Researcher: What is the target, and where is its site?

Modeller: It is a DUF4377 domain-containing protein from Haliscomenobacter. The site spans several strands and their neighbouring loops, and the binder is an antibody Fv. All structures and binding effects here are computed, not measured.

Researcher: The target sequence is: MRNSTILLMALFLLLGCQKEVKTLEEGVFIRIENTSKYTYQDIKVSITEEKFYEPLAPGTSSAYQRFSKAFRYAYIELKINNKRYGLQPIDYVGEEELKDGKYTYQLNVEDTSSLSRQLNLTFKKD

The starting Fv, numbered sequentially along each chain rather than by an antibody scheme, is: VH: QVQLVQSGAEVKKPGASVKVSCKAFGYTSTDPYVHWVRQAPGQGLEWVGWINTDSGKTNYAQKFQGRVTMTRDTSISTAYMELSRLRSDDTAVYYCARLGYDNPTKQYSSYWGQGTMVTVSS VL: DIQMTQSPSSVSASVGDRVTIACRASQSFRAPLNWYQQRPGKAPQLLIYAIFLLASGVPSRFSGSGSGTDFTLTINSLQPEDFATYYCQQLHNGVLTFGGGTKLEIK

Would light I51D make a stronger or weaker binder?

Modeller: Neither; predicted binding is comparable, so the start remains the running best. In CDR-L2, light Ile51 only grazes target Tyr75, Glu77 and Arg84. Aspartate forms a salt bridge with Arg84 but sits near the negative Glu77, so attraction and repulsion may cancel.

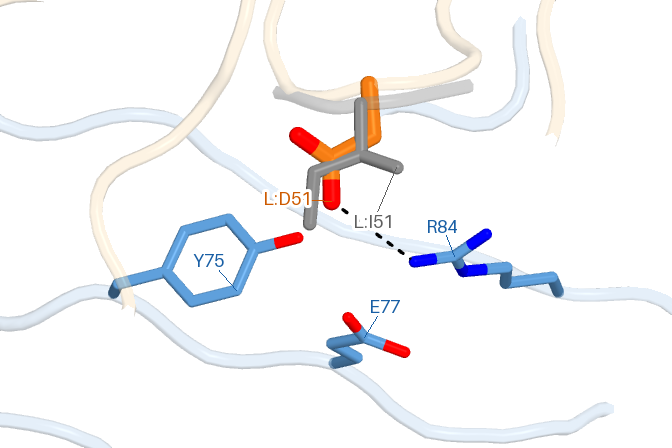
Light I51D is shown with target Tyr75, Glu77 and Arg84, with the old side chain gray, the new one orange and target residues blue. Only one of the repeated predictions is pictured each time, with dashes for its possible hydrogen bonds; some don't hold up in repeat predictions, and the text doesn't count them.

Researcher: Does the light F52E mutant bind more or less tightly than the running best?

Modeller: Far less tightly, by prediction. Light Phe52 lies against target Glu77, Arg84 and Tyr85. With glutamate, no reliable bound structure emerges. Losing the ring and bringing another negative charge near Glu77 are plausible causes.

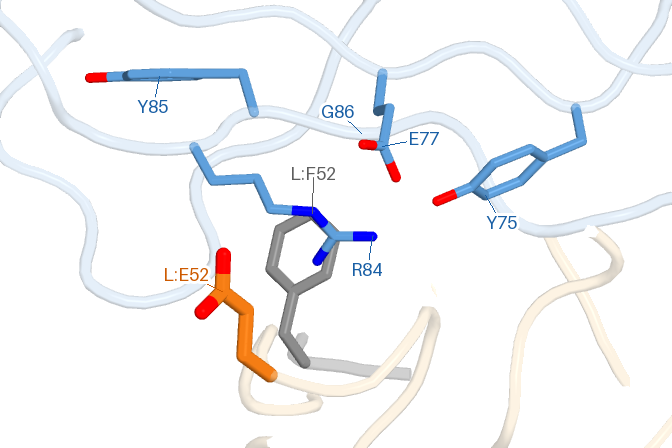
Light F52E is shown with target Tyr75, Glu77, Arg84, Tyr85 and Gly86.

Researcher: Could light L53N/L91I/N93D boost affinity?

Modeller: No, predicted binding falls sharply. Light Leu53 normally rests on target Gly86 and Arg117. In CDR-L3, light Leu91 meets target Asp91, and light Asn93 brushes target Val93. The mutant cannot be placed with confidence, and no single swap can be blamed.

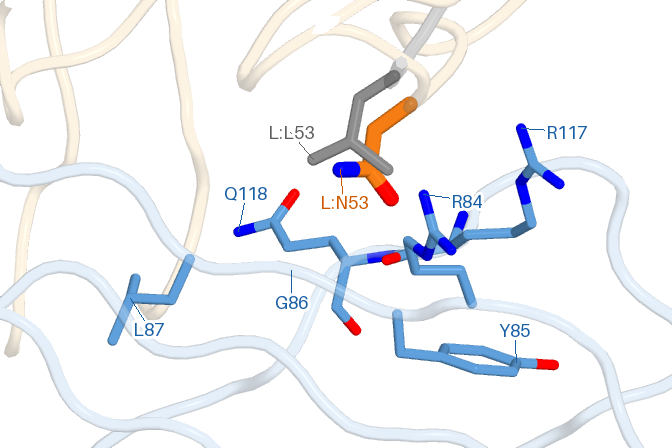
Light L53N is shown with target residues including Gly86 and Arg117.

Researcher: Tell me if light F52T compromises binding.

Modeller: Yes, predicted binding is severely compromised, again without a dependable pose. Threonine is uncharged, so repulsion cannot explain both losses here. The likelier common cause is removing the broad ring that covers target Glu77, Arg84 and Tyr85.

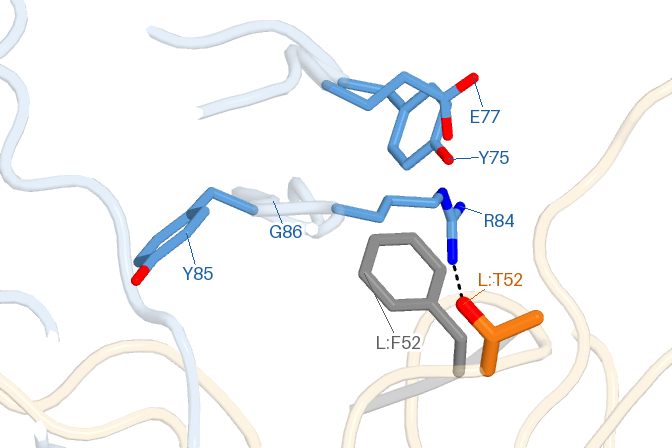
Light F52T is shown with target Tyr75, Glu77, Arg84, Tyr85 and Gly86.

Researcher: With heavy S29F, would you call the binder stronger or weaker?

Modeller: Stronger, as modelled, and it becomes the running best. Neither residue at this CDR-H1 position keeps contact with the target. Elsewhere, the backbone hydrogen bond of heavy Lys106 moves from target Gln118 to Ser116, and heavy Tyr108 leaves target Gln88. These contacts do not explain the gain.

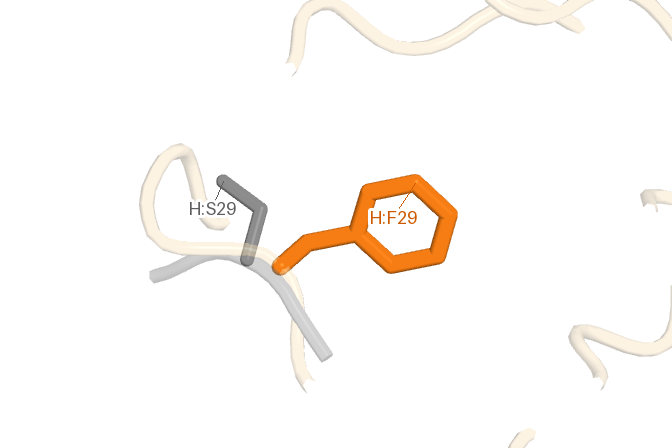
Heavy S29F is shown with no target residue near enough to draw.

Researcher: Does adding heavy Y101L make it bind more or less tightly?

Modeller: About equally, by prediction, so the swap is not kept. In CDR-H3, heavy Tyr101 only skims target Gln118 and Asn120, and leucine still skims Gln118. There seems to be little to lose in this design.

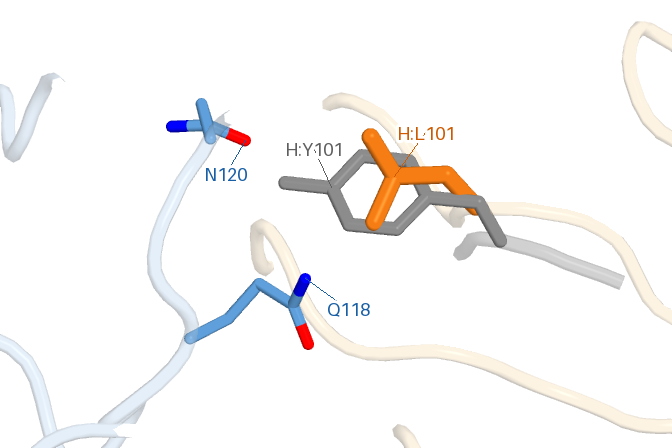
Heavy Y101L is shown with target Gln118 and Asn120.

Researcher: Could light G94R boost binding?

Modeller: No, it is predicted to reduce it. In the running best, the backbone of light Gly94 hydrogen-bonds to target Asp91. Arginine trades that bond for contact with target Val93. Glycine's flexibility may be what lets the backbone reach its partner.

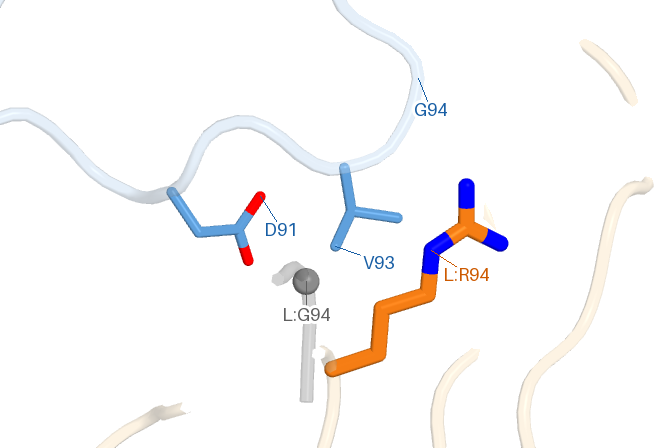
Light G94R is shown with target Asp91, Val93 and Gly94.

Researcher: Tell me if heavy L99F compromises binding.

Modeller: It doesn't; it strengthens predicted binding and joins heavy S29F in the running best. Neither side chain holds a lasting target contact, but heavy Tyr101 now lies against target Gln88 and Gln118 and hydrogen-bonds to the Gln88 backbone. Some other contacts lapse. The bulkier residue may help indirectly by reshaping CDR-H3.

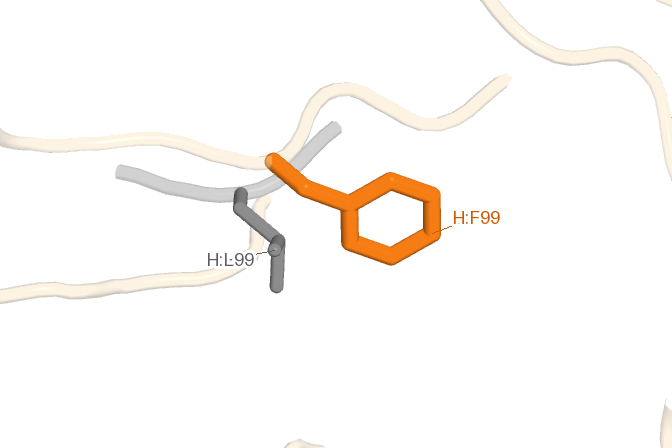
Heavy L99F is shown with no target residue near enough to draw.

Researcher: Would light Y49F give a stronger or weaker binder?

Modeller: Neither; computed binding is comparable, and tyrosine stays. This framework residue touches target Gln88 and Gln118 and hydrogen-bonds to the latter. Phenylalanine keeps the packing without the bond, suggesting that the hydroxyl adds little.

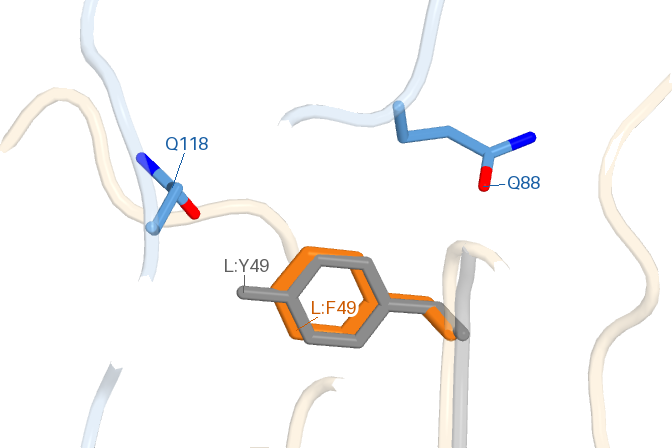
Light Y49F is shown with target Gln88 and Gln118.

Researcher: Does the light A50I mutant hold the target more or less tightly than the running best?

Modeller: Much less tightly, in the prediction. The backbone of light Ala50 hydrogen-bonds to target Gln88. Isoleucine presses against target Tyr75, Leu87 and Gln88 but loses that bond, while heavy Lys106 and Tyr108 lose their backbone bonds to target Gln118. Its bulk probably disturbs the fit, despite new contacts elsewhere.

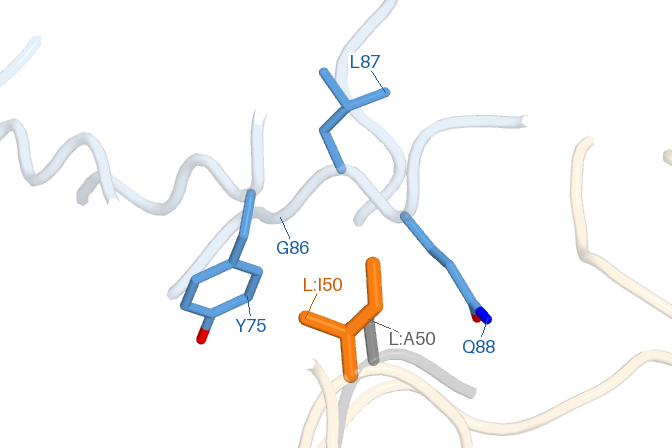
Light A50I is shown with target Tyr75, Gly86, Leu87 and Gln88.

Researcher: Could heavy T30S/Y101F with light L91V raise affinity?

Modeller: No, binding is expected to weaken. Heavy Phe101 keeps target Gln118 but loses tyrosine's packing and hydrogen bond at target Gln88. Heavy Ser30 gives up a faint contact with target Ile90, and light Val91 meets target Tyr92 instead of Asp91. The missing hydroxyl is a suspect, but its effect is not isolated.

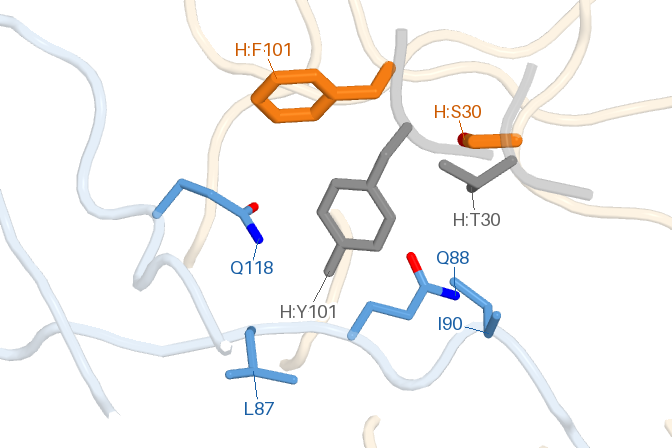
Heavy T30S/Y101F is shown with target Leu87, Gln88, Ile90 and Gln118.

Researcher: Tell me if heavy Y108H compromises binding.

Modeller: Yes, modelled binding suffers. In the running best, heavy Tyr108 rests on target Gln88, and its backbone hydrogen-bonds to target Gln118. Histidine scarcely reaches either, and heavy Tyr101 also loses its hold on Gln88. The two tyrosines may support each other.

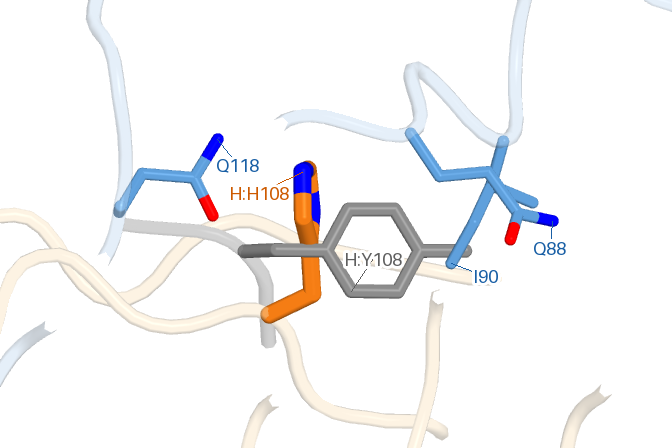
Heavy Y108H is shown with target Gln88, Ile90 and Gln118.

Researcher: Would heavy K106R/S109G with light A31S be stronger or weaker?

Modeller: Stronger, by prediction, and all three enter the running best. Heavy Arg106 keeps lysine's backbone bond, currently to target Gln118, and adds packing against target Asn120 and a hydrogen bond to the target Leu121 backbone. The other two positions make no steady contact before or after, while light Asn34 gains a bond to target Gln88. Arginine's longer reach and extra donors may suit this strand, but the credit belongs to the set.

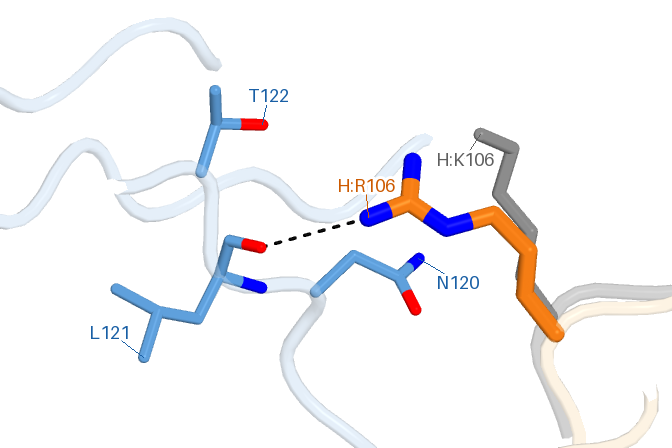
Heavy K106R is shown with target Asn120, Leu121 and Thr122.

Researcher: Does heavy Y101D bind more or less tightly than that design?

Modeller: Far less tightly, as computed. Aspartate loses the ring's packing and the bond to the target Gln88 backbone, and only grazes target Gln118. Heavy Arg106 also loses its bonds to target Gln118 and Leu121. Leucine's tolerance here predates heavy L99F, so the position probably matters once the tyrosine is engaged, though the new charge may also hurt.

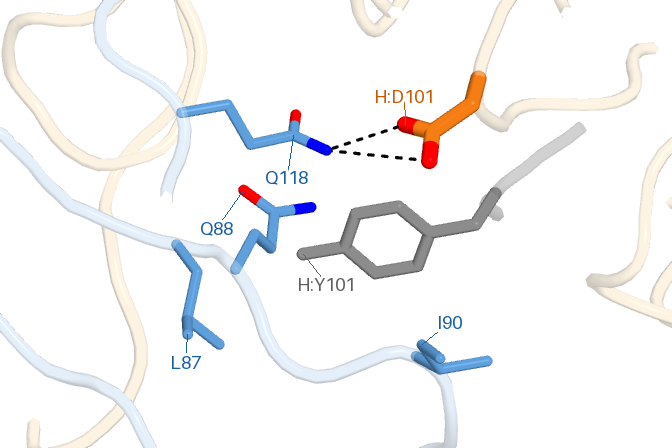
Heavy Y101D is shown with target Leu87, Gln88, Ile90 and Gln118.

Researcher: Could heavy Y101D with light P32T/N93R boost binding over the running best?

Modeller: No, predicted binding drops. Heavy Asp101 again loses target Gln88, and the pose shifts. Light Thr32 trades proline's contacts with target Tyr75 and Pro89 for packing and a hydrogen bond at Gln88. Light Arg93, where asparagine made only glancing contact, bonds through its backbone to target Asp91 and touches target Gly94. These gains may partly offset the disrupted CDR-H3 contacts.

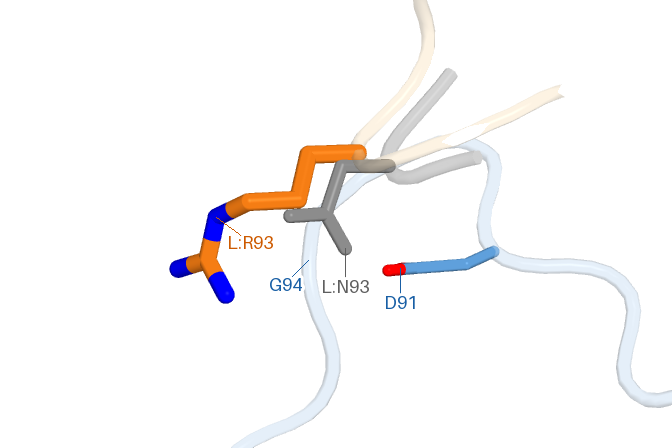
Light N93R is shown with target Asp91 and Gly94, with the old binder laid onto the new pose.

Researcher: Which design is best overall?

Modeller: The one carrying heavy S29F/L99F/K106R/S109G and light A31S. It is predicted to bind far better than the start, with a confidently modelled interface. Its sequence is: VH: QVQLVQSGAEVKKPGASVKVSCKAFGYTFTDPYVHWVRQAPGQGLEWVGWINTDSGKTNYAQKFQGRVTMTRDTSISTAYMELSRLRSDDTAVYYCARFGYDNPTRQYGSYWGQGTMVTVSS VL: DIQMTQSPSSVSASVGDRVTIACRASQSFRSPLNWYQQRPGKAPQLLIYAIFLLASGVPSRFSGSGSGTDFTLTINSLQPEDFATYYCQQLHNGVLTFGGGTKLEIK

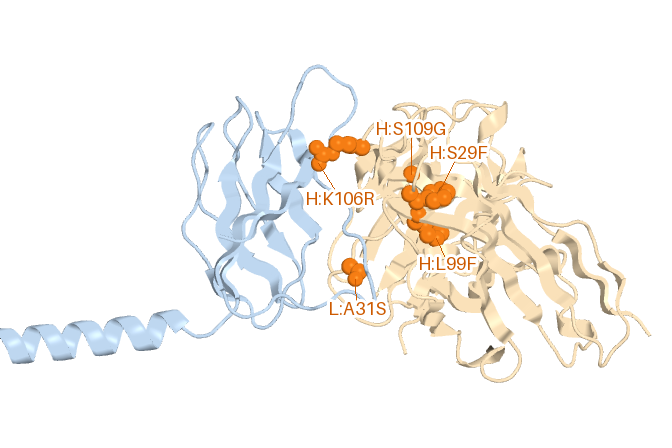
The final complex is shown with the target pale blue, the binder pale orange and side chains that differ from the start as orange spheres.

Researcher: What does this target want from a binder?

Modeller: The predictions favor surrounding target Gln88 and Gln118 with aromatic rings and hydrogen bonds. That means tyrosines at heavy 101 and 108 and a small residue at light 50, while light 49 accepts tyrosine or phenylalanine. They also favor phenylalanine at light 52 across target Glu77, Arg84 and Tyr85, and glycine at light 94 beside target Asp91. Phenylalanines at heavy 29 and 99 appear to help indirectly, and heavy Arg106, reaching target Leu121, is favored together with heavy Gly109 and light Ser31.

They disfavor stripping the ring from light 52, enlarging light 50 or 94, putting histidine at heavy 108, and replacing an engaged heavy Tyr101 with aspartate. Added contacts tend not to pay when they displace the existing backbone hydrogen bonds.